The target was a DUF1292 domain-containing protein from Eubacteriales, possibly a single domain of the full protein.

Target sequence: MDGGIVMEHNPLMSFNDGLEITYSDLKHNNGEDYIILYFEKPNGKESGFNSAKLKYPGNTFSEVNGFNESEMEELMKHAAKTAPLALEFSKEDSVAEV

Its binding site combined strands and helices. The target's strands offered exposed backbone and the hydrophobic side chains L12, M13 and F15, while its helical surface presented H78, K81, T82, L85 and F89 beside the acidic E88, E92 and D93. The starting design was a minibinder of 81 residues.

Starting sequence: LDLVLDNDGDSVIVTARANGREAVLTFTRRTTVAEMYAQLRRAIRRFSRPSPADRKTIRRFARIGEAYVGDGEKTRIRPLQ

This is the structural model for those sequences.
């Protein structure tokens, strides 16, 4: 049992503007399979990053740091394309051993 | 193995690099995921021997390519390792 907070950042993709998307291991809640999609992007400052989490399915953002509304709209566009893939990949990963 | 995807309107251009060698392939909305995977794997085998992890990356990258083809914006995407 995961009795503490476990941050899982499975690699997915990166973009030429520095945005990186990772995803959690497959999670289960009340019969629902879901994942957390993580977004990180350098904010132009030394060592500074914008970040956000997205629960898929449901498309609920949380822990949003630094991204403005326009940037969040762009993240949602990426999520529409990639979150279903991340869920599929997490299911594959959960069946495949190590 | 280094894979880069460039979305250019109705087509996706995939560049695969390994061992100082490169293959460039163009896919469209009519290219199936299976076809894209097969073409990428064939092209890469001409200059590299992909590991099981590499083959997984290629397959997943084909799925990403399908999701982004025809996006209309110029986007450069790399699989994270």
């Amino acid at each position: 049992m995961d009795g503490g907070i476990v941050m899982e950042h499975n690699p997915l993709m990166s973009f030429n503007d520095g945005l990186e998307i990772t995803y959690s291991d497959l999670k289960h809640n009340n019969g629902e399979d879901y994942i957390i999609l993580y977004f990180e992007k350098p904010n132009g400052k030394e060592s500074g990053f914008n970040s956000a989490k997205l629960k898929y399915p449901g498309n609920t953002f949380s822990e949003v740091n630094g991204f403005n509304e326009s940037e969040m709209e762009e993240l949602m566009k990426h999520a529409a394309k990639t979150a279903p893939l991340a869920l599929e990949f997490s299911k594959e990963d959960s069946v495949a051993e190590v | 193995l280094d894979l880069v995807l460039d979305n250019d309107g109705d087509s996706v251009i995939v560049t695969a690099r390994a061992n100082g060698r490169e293959a460039v392939l163009t896919f469209t909305r009519r290219t199936t995921v299976a076809e894209m995977y097969a073409q990428l794997r064939r092209a890469i085998r001409r200059f590299s021997r992909p590991s099981p992890a590499d083959r997984k990356t290629i397959r997943r990258f084909a799925r990403i390519g399908e999701a982004y083809v025809g996006d209309g914006e110029k986007t450069r995407i790399r699989p994270l390792q």

All structures and binding outcomes described here were computational predictions, and none came from an assay.

On the binder's second helix, K56, R60 and R63 formed salt bridges with the acidic patch, while I64 and Y68 rested against target M13. The binder's fourth strand and the loop after it ran along the target's backbone, hydrogen bonding through R76, R78 and L80. Each round tested a mutation on the best design so far, called the baseline.

Round 1 introduced I64->H in the second helix, and what came of it was a large decline in predicted binding. Isoleucine had lain against target M13, whereas the histidine variant could not be placed on the target with any confidence. Its contacts were therefore unknown, but a polar ring plausibly made a poor partner for methionine. The baseline kept I64.

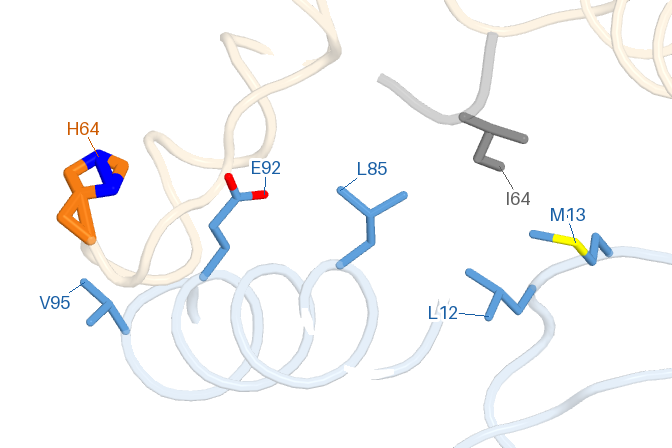
I64->H overlaid on the earlier pose, with the old side chain gray, the new one orange, and target residues including L12, M13 and L85 blue. Each close-up shows one of several predicted models, with close polar atoms joined by dashes; the description keeps to bonds found in a majority of the models.

In round 2, the P79->L variant was expected to bind about as well as the baseline. At this position in the fourth strand, proline and leucine alike only grazed target L12 and M13. The larger hydrophobic side chain apparently found nothing more to cover, and it was not adopted.

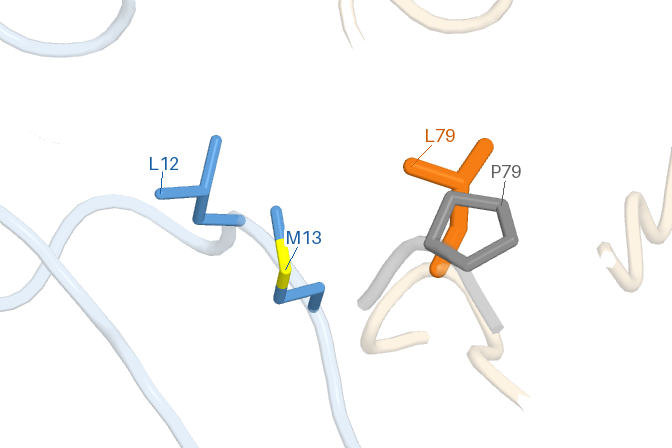
P79->L beside target L12 and M13.

The note on round 3, V14->A, read: probably a neutral change. Neither residue, in the binder's second strand, held a lasting contact with the target. The fold seemed to tolerate the loss of two methyl groups, and the baseline stayed as it was.

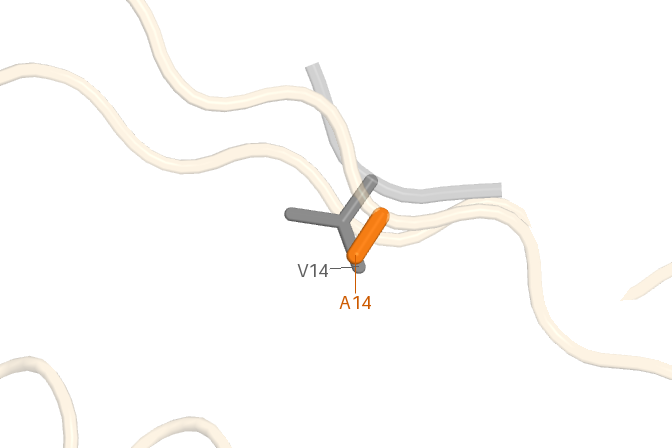
V14->A, with no target residue near enough to draw.

With R78->Y installed in round 4, the design was modelled as a roughly equivalent binder. This fourth-strand position kept its backbone hydrogen bond to target S14, and the tyrosine added packing against target S14, F15 and N16. The backbone pairing, which either residue could supply, seemed to matter more than the side chain. R78 stayed.

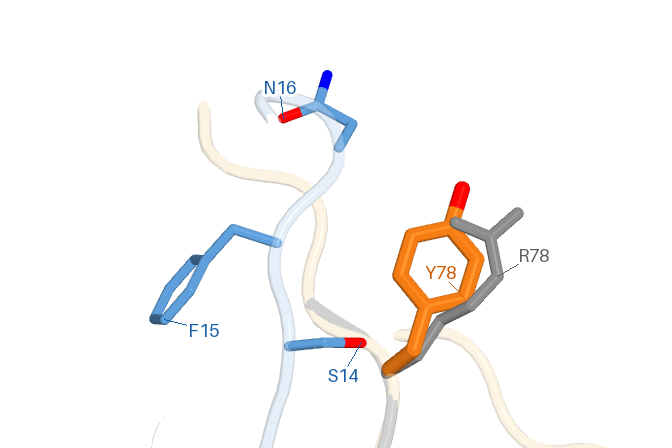
R78->Y alongside target S14, F15 and N16.

The takeaway for I64->V in round 5 was that predicted binding held steady. Valine, one carbon smaller, still reached target M13 from the second helix. Taken with the histidine result, this suggested that aliphatic character counted for more here than exact size. The baseline retained isoleucine.

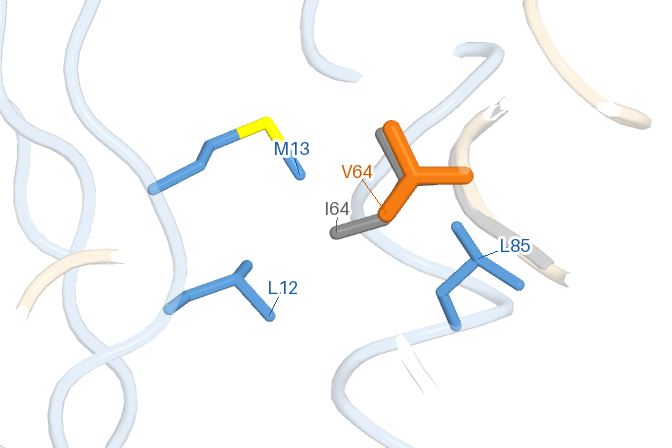
I64->V near target L12, M13 and L85.

Grafting A67->Q onto the baseline in round 6 left its modelled grip about the same. Alanine, on the second helix, had only brushed target K81 and L85, while the longer glutamine settled against that lysine. Contact between two flexible polar side chains may have been worth little, and the mutation was not kept.

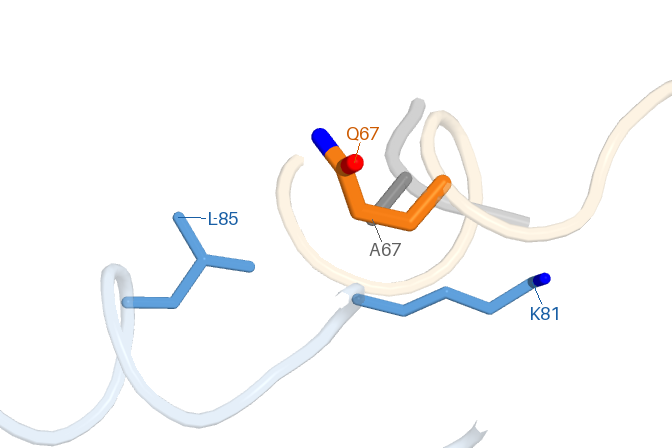
A67->Q facing target K81 and L85.

Round 7 brought in G65->I, and the result was an improvement in predicted binding. Neither residue made steady contact with the target, although nearby binder R63 gained packing against target F89. Glycine tends to destabilize helices, so isoleucine may have steadied the second helix or filled space within the binder. G65->I joined the baseline.

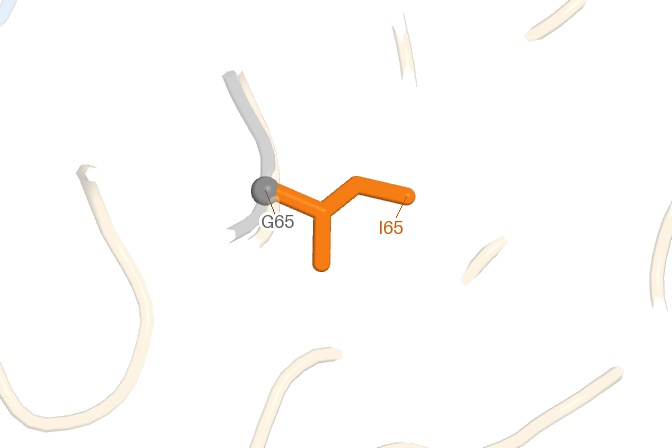
G65->I, with no target residue in drawing range.

In round 8, the Q81->M variant was predicted to bind less tightly than the new baseline. The binder's terminal glutamine had lightly touched target P11, and methionine found no stable partner. Packing was also lost between binder R63 and target F89, and between binder Y68 and target F15, though how the chain's end affected them was unclear. The mutation was dropped.

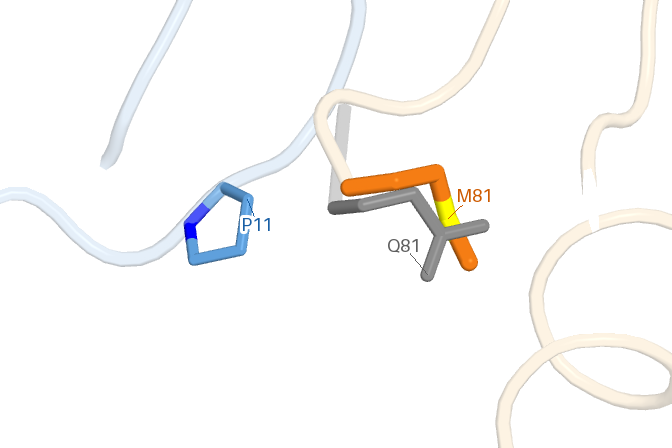
Q81->M near target P11.

Round 9, Y68->M, went down as probably a far worse binder. From the second helix, tyrosine had packed against target M13, F15, K81 and T82 and hydrogen bonded to target H78; methionine kept only F15 and K81. Binder I64 also left target M13, binder R63 left target F89, and binder L80 lost its backbone bond to target L12. A flexible chain with no ring or hydroxyl seemed a poor bridge between the target's strand and helix. Y68 remained.

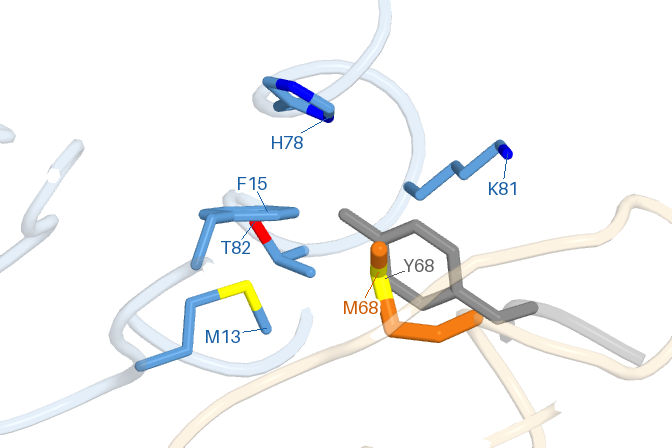
Y68->M among target M13, F15, H78, K81 and T82.

With A67->R in place for round 10, the binder was predicted to be about equal to the baseline. Where alanine had hardly reached the target, arginine packed against target K81 and L85 and hydrogen bonded to the backbone of target A80 and K81. However, binder D71 and R63 lost their packing against target K81 and F89, respectively. Gains and losses may have cancelled, and alanine stayed.

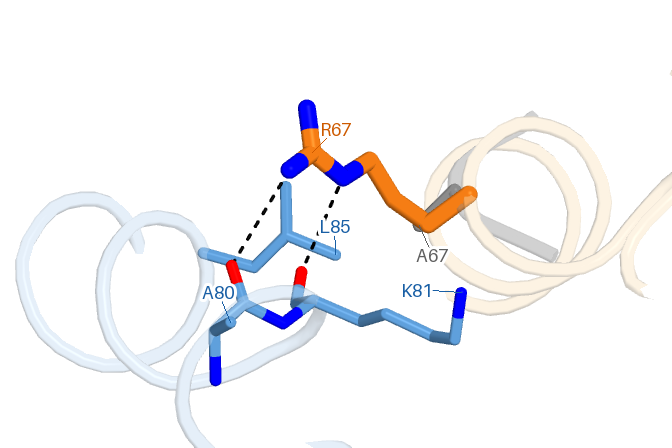
A67->R beside target A80, K81 and L85.

For R63->L in round 11, the upshot was that predicted binding deteriorated sharply. This second-helix arginine had lain across target L85 and F89 while forming a salt bridge with target E88; leucine retained only F89. The binder shifted, bringing its V4 and L5 to the target's strand while its R76 lost target N16. Arginine's charged tip probably helped fix the orientation, and the baseline kept it.

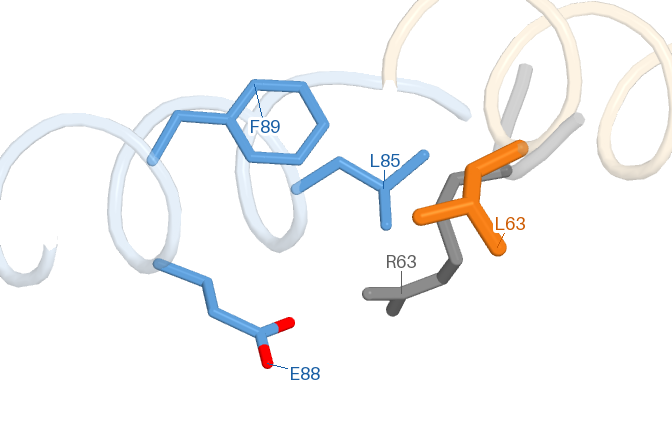
R63->L with target L85, E88 and F89.

Putting Y68->L onto the baseline in round 12 greatly loosened its modelled grip. Leucine still met target M13, K81 and T82 and made a backbone hydrogen bond to that lysine, but tyrosine's contacts with target F15 and H78 were gone. The binder again moved, its L5 pairing with target S14. As with methionine, hydrophobicity alone appeared insufficient, and the mutation was discarded.

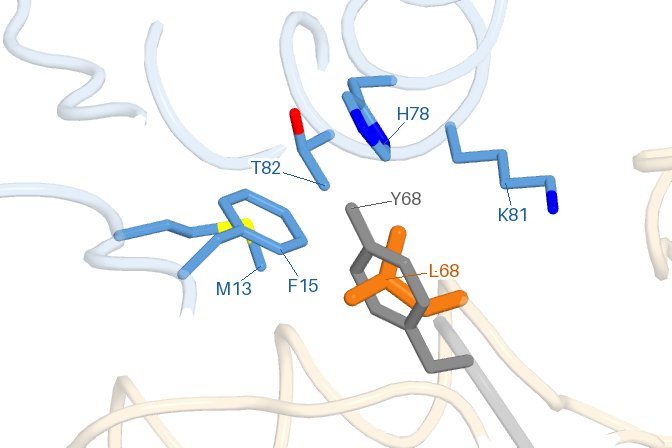
Y68->L amid target M13, F15, H78, K81 and T82.

Introducing K74->P in round 13 gave a decline in predicted binding. This binder loop position had no persistent target contact before or after, though binder R63 lost its packing against target F89. Proline's restricted backbone might have strained the loop leading into the fourth strand, but the contacts did not settle the cause. Lysine was retained.

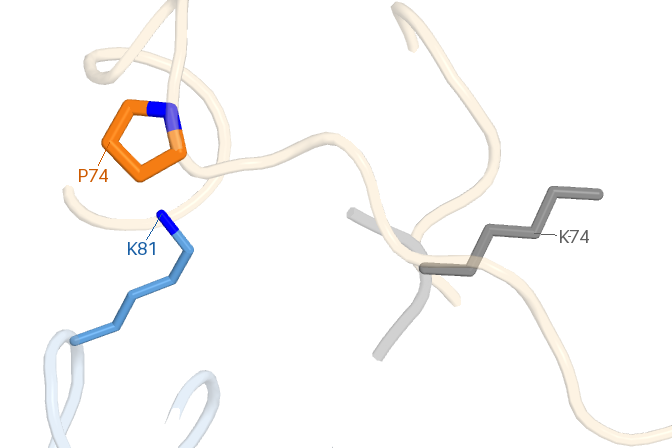
K74->P near target K81, with the old binder overlaid on the new pose.

In round 14, the L5->A variant was expected to bind more tightly than the baseline. Neither residue engaged the target steadily from the first strand, but binder I64 gained packing against target L12. The smaller side chain may have let the binder settle differently, an indirect effect the contacts could only suggest. L5->A was carried forward alongside G65->I.

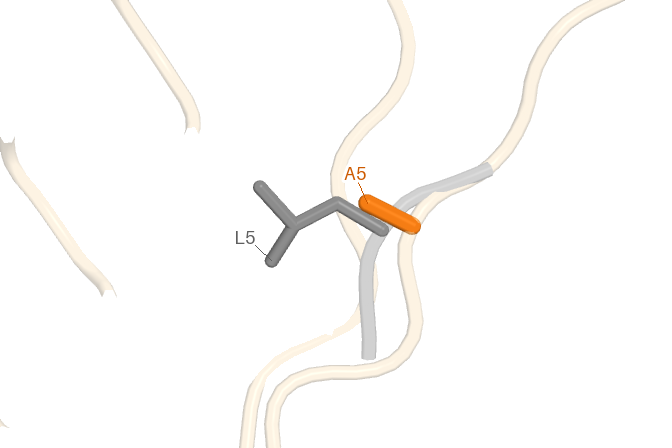
L5->A, with no target residue close enough to show.

Round 15 returned to P79->L, and the note this time read: probably a worse binder. Both residues again just skimmed target L12 and M13. Elsewhere, binder E73 lost a salt bridge to target K77, though it also escaped the like charge of target E74, so the contacts gave no clear explanation. A mutation that had been neutral on the starting design thus carried a predicted cost on this one, and proline stayed.

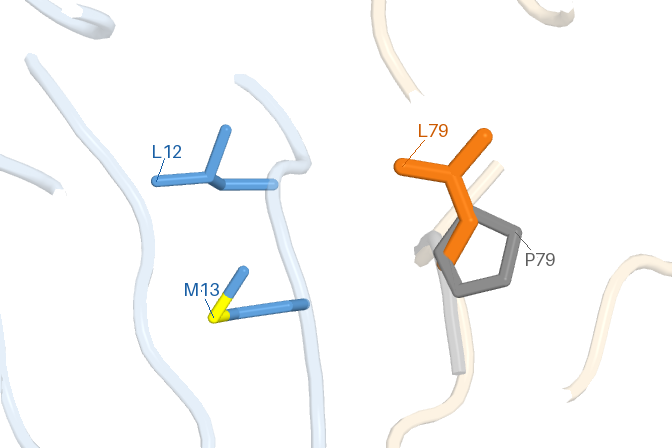
P79->L next to target L12 and M13.

With I44->V installed in round 16, the design came out as a comparable binder in the prediction. Neither side chain, on the first helix, had a steady target contact, and the small trim was presumably absorbed by the fold. The baseline was unchanged.

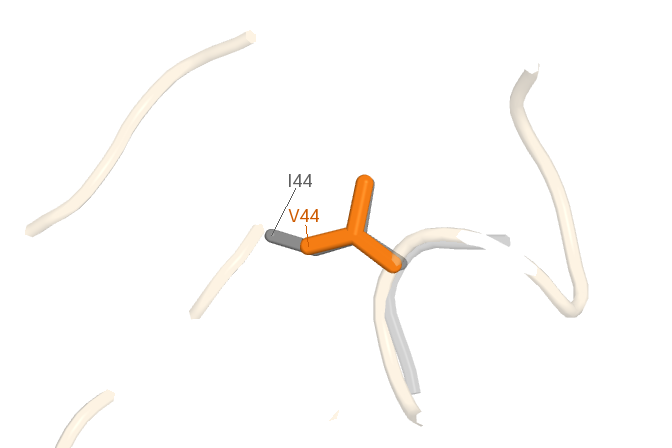
I44->V, with no target residue near enough to appear.

The takeaway for I77->R in round 17 was that computed binding fell steeply. Isoleucine had packed from the fourth strand against target M13 and F15, whereas arginine held no lasting contact. The binder shifted, its A5 pairing with target S14 as its R76 lost the backbone bond to target N16. A charged group was probably too costly to bury on this hydrophobic patch, and I77 was kept.

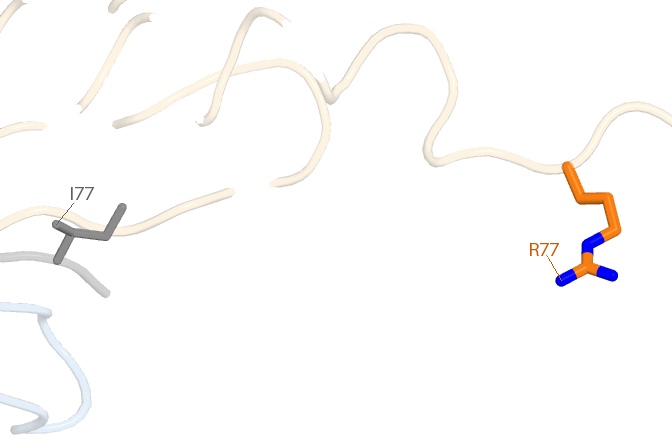
I77->R, with the old binder overlaid on the new pose and no target residue close enough to draw.

The best design overall carried G65->I and L5->A. It was predicted to bind far better than the starting design, and its interface was modelled with confidence.

Final sequence: LDLVADNDGDSVIVTARANGREAVLTFTRRTTVAEMYAQLRRAIRRFSRPSPADRKTIRRFARIIEAYVGDGEKTRIRPLQ

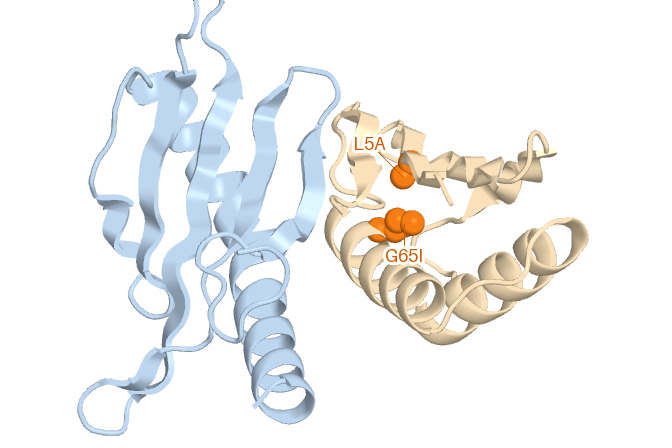
The final complex, with the target pale blue, the binder pale orange and the changed side chains, A5 and I65, as orange spheres.

Taken together, the predictions favored a binder that covered target M13 and F15 with a hydrophobic centre. That meant a branched aliphatic residue at binder position 64, isoleucine or valine, and a nonpolar one such as isoleucine at 77. At 68 they favored tyrosine, whose ring spanned strand and helix while it hydrogen bonded to target H78.

Around that centre, they favored arginine at binder position 63, lying against target L85 and pairing with target E88. Binder K56 and R60 met the rest of the acidic patch, and binder D71 paired with target K81, though none of these three was varied. Binder R76, R78 and L80 supplied backbone pairing with target N16, S14 and L12, with tyrosine serving about as well at 78.

The predictions argued against histidine at binder position 64, arginine at 77, leucine at 63, and leucine or methionine at 68, and less strongly against proline at 74, methionine at 81 and, in the improved design, leucine at 79. Extra contacts from 67 or 78 brought no clear benefit. Both predicted gains arose at positions without steady target contact, which favored preserving the interface side chains and adjusting the binder behind them, here with isoleucine at 65 and alanine at 5.